The target is a DRBM domain-containing protein from Gymnopus androsaceus JB14.

Target sequence, possibly a single domain of the protein: MAEHPRTALNNWSARTGKNIFYQEQRFGPQHAEVWIVKVYVDGEQYGAGQATRKETAKEAAAIQAVNVLRNYGHQV

Starting nanobody, numbered sequentially along the chain: QVQLVESGGGLVQAGGSLRLSCAASRSDVSISSMGWYRQAPGKQRELVADINSFGSTDYADSVKGRFTIARDNAKNTAYLQMNSLKPEDTAVYYCNAAEKGEPGKELWGQGTQVTVSS

Here is the predicted structure of the unmutated complex.
């Protein structure tokens, strides 16, 4: 269970020196916007998510990134 | 300079299938992720499907179970298999890609029209 995937990524970044970058894009009018967030680790995309709220999209992207990192044996 | 070349759009009856292709113009460039966005008239642009270099995918809820994204990393090419198409899938579909090492620097295709008739 990834209780706090963004916190997990940030802590892992600090521990390993790997760079985490969140690309946040907004589409549509202010009252009906859609957010797409992509998570990059040292310039490579590890996750993506989409939602009507930025924080929800960011959470989804972070979950995917944590799962990829864990599948490759990292202590995230 | 890298460009994305899209193909495979067109007109199809509801329930039908289409396969979109998107190829980077150079195979010697490292592509981090590839995917498709779509935008219908009067609608917001949305991420339809995305696949990273690790094979992890993200799909819009509206297409899950009907669309499948895949990539051929040796050819820097992505494919979107669209099955069980509905009139609501009618949109311009734009290929999108990101170069490895250039976060936030994205490449976009010119868009291809997909029209699903009743």

All structures and changes in binding described here are computed, and none is measured.

The first variant carries E106N in CDR3, which in the model renders the binder less sticky toward the target. The original glutamate forms a salt bridge with target K38 and hydrogen bonds with target Q23 and Q25. Asparagine is shorter and uncharged, so it probably cannot maintain this network, though the variant yields no reliable pose to inspect. The starting design remains the incumbent.

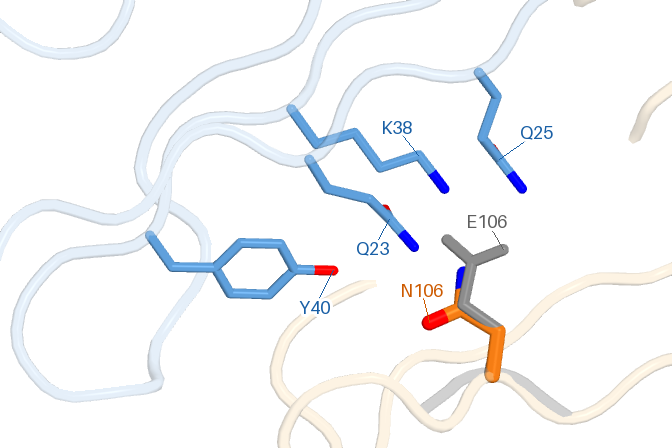
E106N is overlaid on the earlier pose, with the old side chain gray, the new one orange and target Q23, Q25, K38 and Y40 blue. Each close-up shows one of several predicted models, with close polar atoms joined by dashes; the discussion ignores those that don't recur across predictions.

Incorporating F54W in CDR2 is predicted to reduce affinity. The phenylalanine rests against target E44, Y46, V68 and Y72, where a strand meets a helix. The larger indole may fit this patch less well, but its placement is uncertain. The edit is dropped.

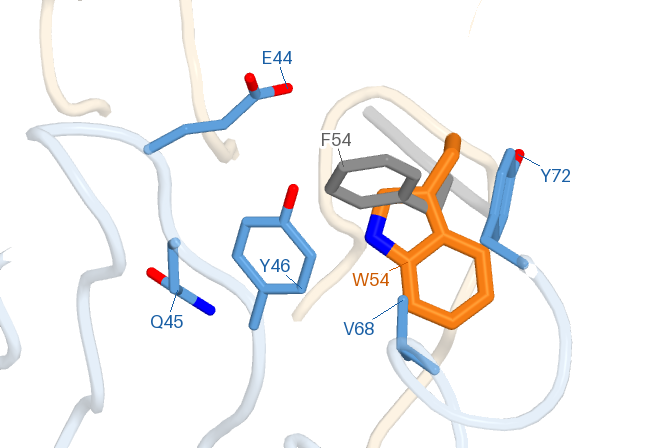
F54W is overlaid on the earlier pose beside target E44, Y46, V68 and Y72.

D58F, also in CDR2, strongly favors binding in the prediction. Aspartate touches only target A48, whereas the ring lies across target A48, G49 and Q50. Alanine and glycine leave the strand's surface exposed, which plausibly suits a flat, nonpolar group better than a carboxylate that must shed water. Elsewhere, binder Y37 gains a hydrogen bond to target Q25, and binder S56 gains one to target Q64. This variant becomes the incumbent.

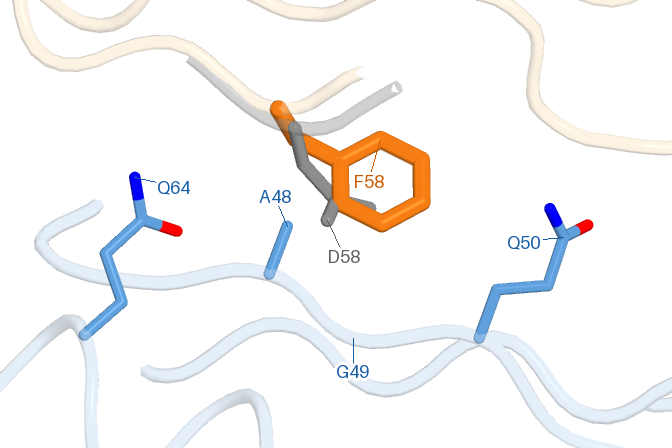
D58F is shown with target A48, G49, Q50 and Q64.

For S33N in CDR1, computed binding is essentially unaltered. Asparagine keeps serine's hydrogen bond to target Q45 and adds one to target Y40. However, binder S56 loses its bond to target Q64, and binder E106 its salt bridge with target K38. The gains and losses may cancel, and the incumbent stays.

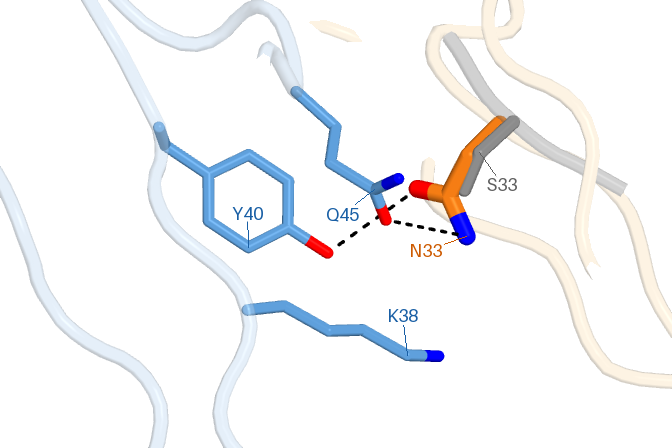
S33N is shown with target K38, Y40 and Q45.

Together, S33F in CDR1 and S53V and T57L in CDR2 make the modelled binder less sticky. F33 spreads over target K38, Y40 and Q45 but gives up the hydrogen bond to Q45. V53 likewise replaces a hydrogen bond to target E44 with simple contact. Position 57 bonds to target Q64 through its backbone, which leucine preserves. Removing hydroxyls beside polar partners is a likely cost, and the set is discarded.

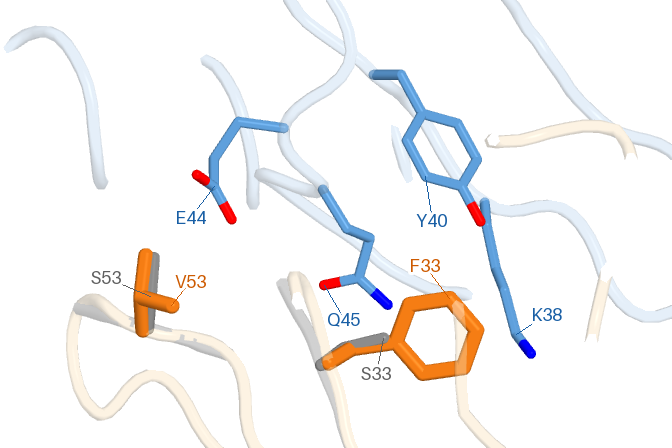
S33F and S53V are shown with target K38, Y40, E44 and Q45.

Combining S33F with the CDR2 edits N52L and S56D is expected to reduce affinity sharply. F33 again forfeits the hydrogen bond to target Q45. L52 presses against target Q45 and Y46, which asparagine only grazes. D56 loses serine's bond to target Q64 and sits against target V68, a poor partner for a charge. Any of these could contribute, and none is kept.

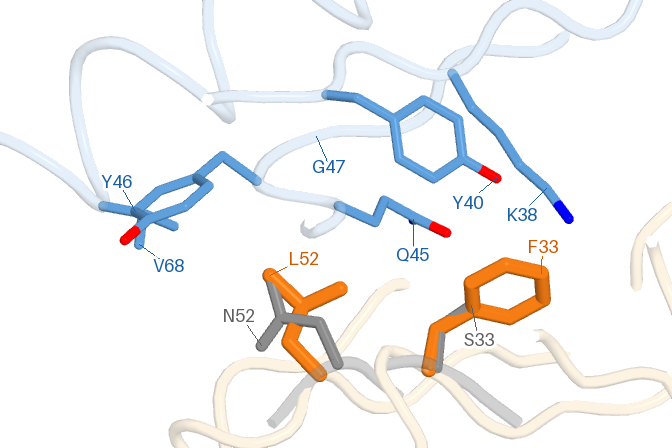
N52L and S33F are shown with target K38, Y40, Q45 and Y46.

N52L on its own disfavors predicted binding. Leucine again makes fuller contact with target Q45 and Y46, but binder Y37 and S56 lose their hydrogen bonds to target Q25 and Q64, and binder F58 slips off target Q50. A nonpolar side chain here seems to gain local contact by unsettling other parts of the interface. The incumbent keeps N52.

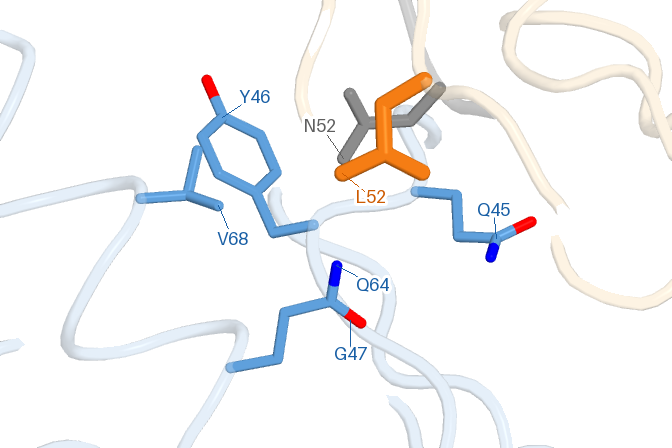
N52L is shown with target Q45, Y46, G47, Q64 and V68.

For S33F alone, the calculation gives weaker binding. The ring lies against target K38, Y40 and Q45, the hydrogen bond to Q45 disappears, and contacts elsewhere are unchanged. Since asparagine keeps that bond and is tolerated, this position appears to prefer a small polar group to a large nonpolar one. Serine stays.

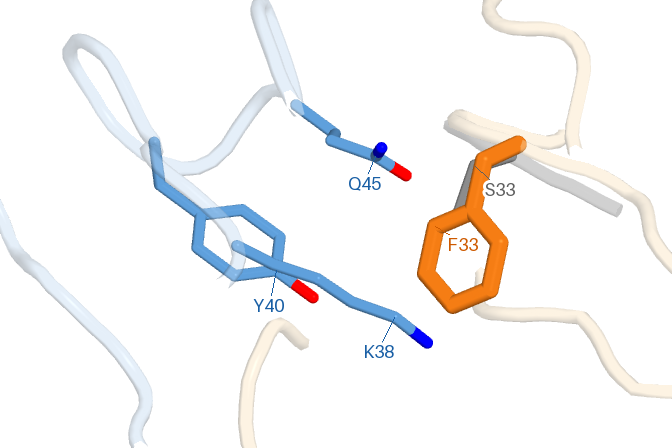
S33F is shown with target K38, Y40 and Q45.

S32R, F54N and K100Y, one in each CDR, leave the binder far less sticky in the model. No dependable pose emerges, so only the old contacts offer clues. Binder S32 bonds to the backbone of target Q45, binder F54 covers the patch around target Y46, V68 and Y72, and binder K100 pairs with target E44. Losing both a hydrophobic contact and a complementary charge could account for the decline. The incumbent is unchanged.

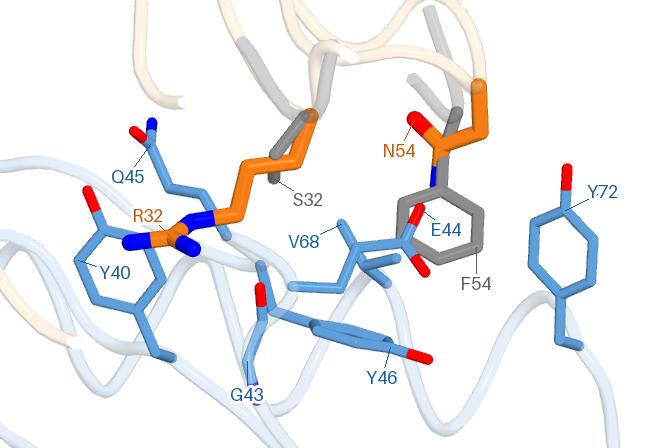
F54N and S32R are overlaid on the earlier pose near target E44, Q45, Y46, V68 and Y72.

Introducing N52W and F54W in CDR2 with E99H in CDR3 lowers predicted affinity. W52 reaches target Q45, Y46, G47 and Q64, while W54 gains hydrogen bonds to target Y46 and Y72 but leaves V68. Position 99 goes from brushing target G43 to having no lasting contact. Meanwhile, binder S32 and S56 lose their bonds to target Q45 and Q64, and binder F58 leaves target Q50. The bulky rings may displace useful interactions as they make new ones. The variant is set aside.

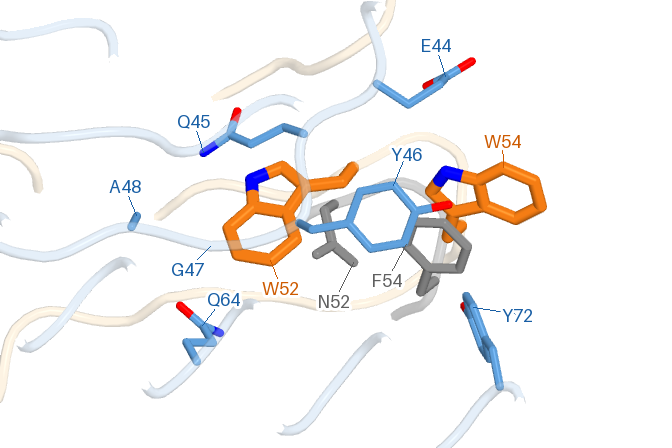
F54W and N52W are shown with target E44, Q45, Y46, G47, Q64 and Y72.

F54N with the CDR3 edits N96D and P103R strongly disfavors binding in the model, and the pose is unresolved. In the incumbent, N96 hydrogen bonds to target K38, and P103 nestles against target F21, Y40 and G43. Aspartate could in principle pair with the lysine, but the other edits replace the nonpolar surfaces of binder F54 and P103 with polar groups. Their separate effects are unknown, and all are dropped.

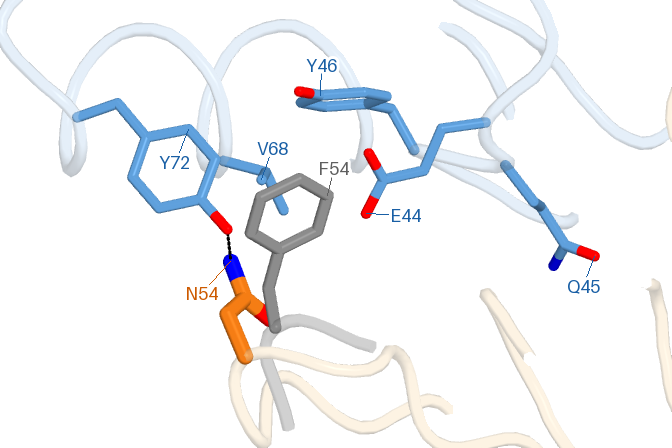
F54N is shown with target E44, Y46, V68 and Y72.

Computed for S32H, F54M and T57Q: much weaker binding. H32 bonds to the backbone of target G43 instead of Q45. M54 still touches target Y46, V68 and Y72 but not E44, and Q57 retains the backbone bond to target Q64. Binder Y37 and S56 lose hydrogen bonds to target Q25 and Q64. These modest shifts do not readily explain so large a decline. The incumbent stands.

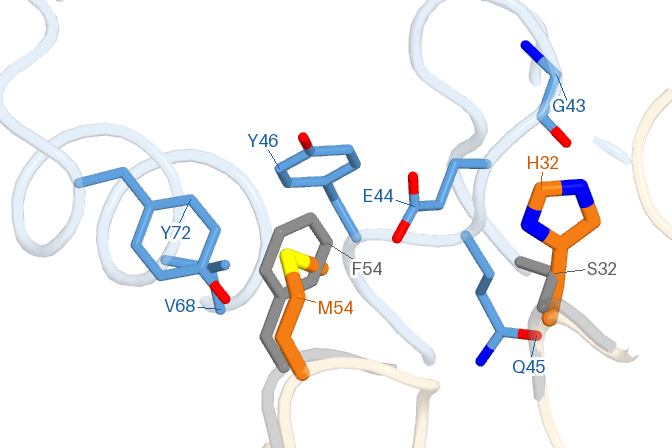
F54M and S32H are shown with target G43, E44, Q45, Y46, V68 and Y72.

S32H, N52F and E106Y render the modelled binder less sticky. H32 lacks serine's bond to the backbone of target Q45. F52 fills space by target Q45, Y46, G47 and Q64, but as with leucine and tryptophan here, binder S56 and F58 lose contacts. Y106 bonds to target Q23 and Y40, giving up the bond to Q25 and the salt bridge with K38. Binder D50 now pairs with that lysine, apparently without offsetting the losses. These edits are not retained.

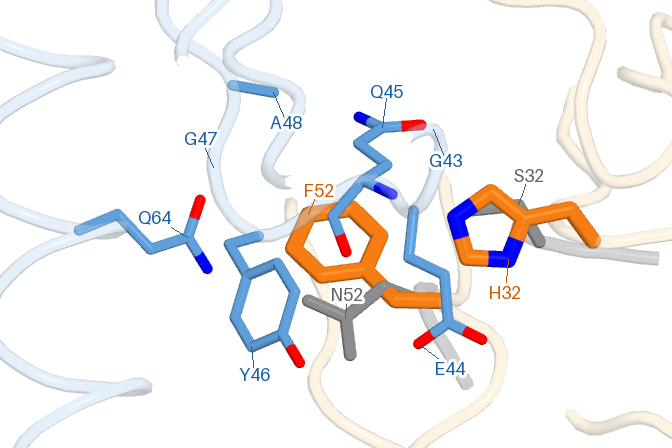
N52F and S32H are shown with target G43, E44, Q45, Y46, G47 and Q64.

Incorporating F54L and S56D in CDR2 with A98R in CDR3 is predicted to boost affinity. L54 touches only target Y72, and D56 leaves target Q64 to hydrogen bond with that same tyrosine. R98 lies against target Y40, which alanine hardly reaches. The interface also shifts: binder S33 gains a bond to target Y40, binder T57 loses its bond to target Q64, and binder F58 now covers target Q45, Y46, G47 and Q64.

In the earlier variant containing S56D, the carboxylate sits against a target valine, whereas here it has a hydrogen-bond partner. The smaller residue at 54 may make room for this arrangement, although no edit can be credited separately. All three pass into the new incumbent alongside F58.

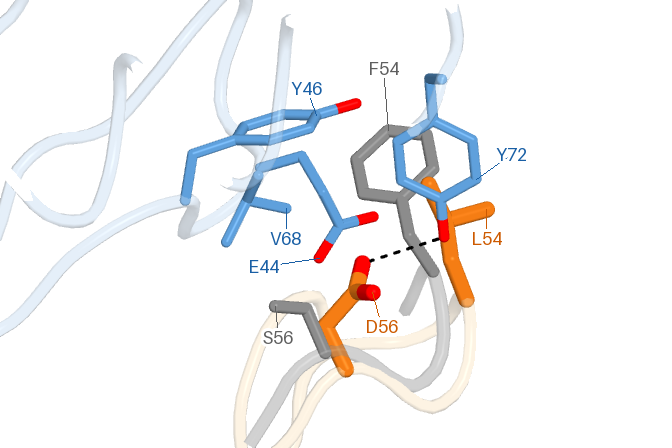
F54L and S56D are shown near target E44, Y46, V68 and Y72, with the old binder overlaid on the new pose.

The combination of S32H, D56W and R98S heavily disfavors predicted binding. H32 loses the bond that serine now makes to the backbone of target G43. W56 abandons target Y72 for Q64 and V68. S98 hydrogen bonds to target Y40 in place of arginine's packing, while binder S33 loses its own bond to that ring. Binder E106 regains its salt bridge with target K38, but the disruption around the target tyrosines may matter more. The incumbent is retained.

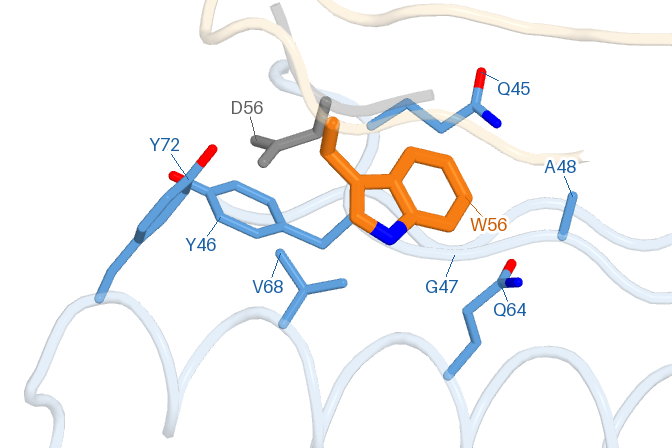
D56W is shown with target Y46, Q64, V68 and Y72.

With F58W, computed binding is about the same. Tryptophan keeps the contacts with target Q45, Y46, G47 and Q64, extends to A48 and adds a hydrogen bond to Q64. The extra contacts bring no clear benefit, perhaps because phenylalanine already covers the useful surface. F58 stays.

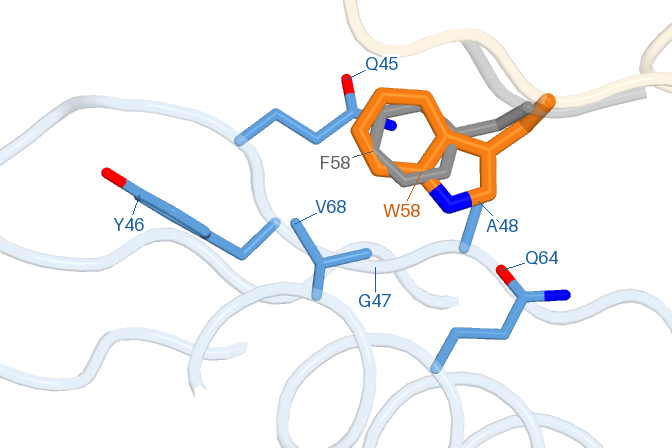
F58W is shown with target Q45, Y46, G47, A48 and Q64.

L54F, D56S and F58D restore the starting CDR2 while keeping R98, and they make the binder far less sticky in the prediction. The variant cannot be placed with confidence, but it removes both the aspartate that bonds to target Y72 and the ring that covers target Q45 to G47. R98 therefore seems unable to sustain the improvement without the edited CDR2. The reversions are discarded.

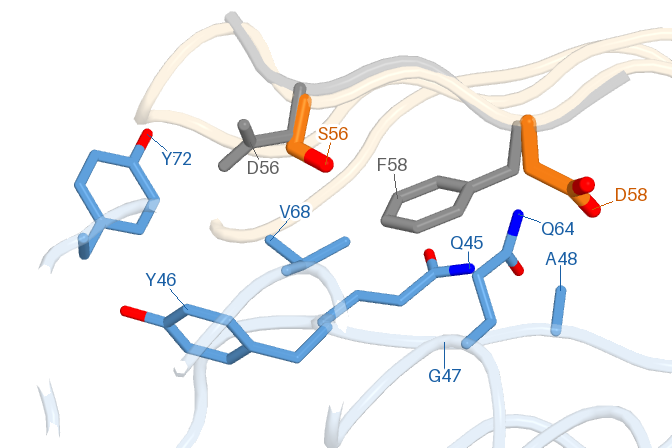
F58D and D56S are overlaid on the earlier pose near target Q45, Y46, G47, Q64 and Y72.

The best design overall carries F54L, S56D, D58F and A98R. Its interface is modelled with confidence, and it is predicted to bind far better than the starting nanobody.

Final sequence: QVQLVESGGGLVQAGGSLRLSCAASRSDVSISSMGWYRQAPGKQRELVADINSLGDTFYADSVKGRFTIARDNAKNTAYLQMNSLKPEDTAVYYCNAREKGEPGKELWGQGTQVTVSS

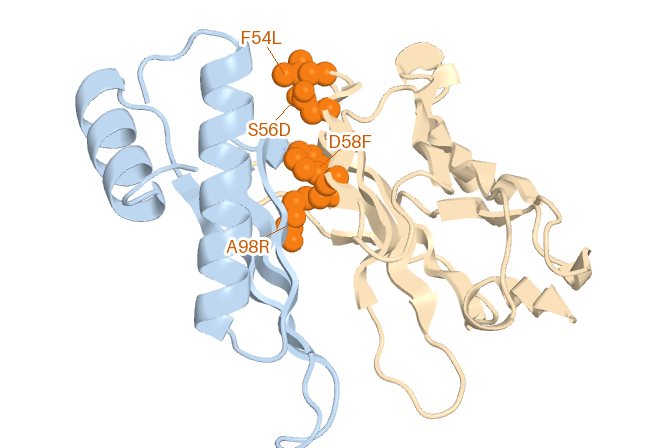
The whole final complex is shown with the target pale blue, the binder pale orange and the side chains changed by F54L, S56D, D58F and A98R as orange spheres.

Against this target, the predictions most clearly favor an aromatic side chain at binder position 58, lying over the strand around target G47. Phenylalanine and tryptophan serve about equally. They also favor binder L54, D56 and R98 as a set, supplying nonpolar contact and a hydrogen bond to target Y72 and a long side chain against target Y40.

Around these, the favored design keeps a polar network. Binder S32, S33, D50, N52 and S53 engage target G43 to Q45, binder Y37, D50 and N96 meet target K38, and binder E106 reaches target Q23 and Q25. Binder framework residues Y37, Q44, R45, L47 and W108 cover the region around target F27, V34 and I36, though no edit tests them.

The predictions argue against aspartate at binder position 58, phenylalanine at 33, leucine at 52, tryptophan at 54 and asparagine at 106. Aromatic rings at 52, larger residues at 32, and asparagine or methionine at 54 also look unfavorable, but are seen only in combinations. Added bulk is best avoided where it displaces existing hydrogen bonds, since more contact alone does not mean tighter predicted binding.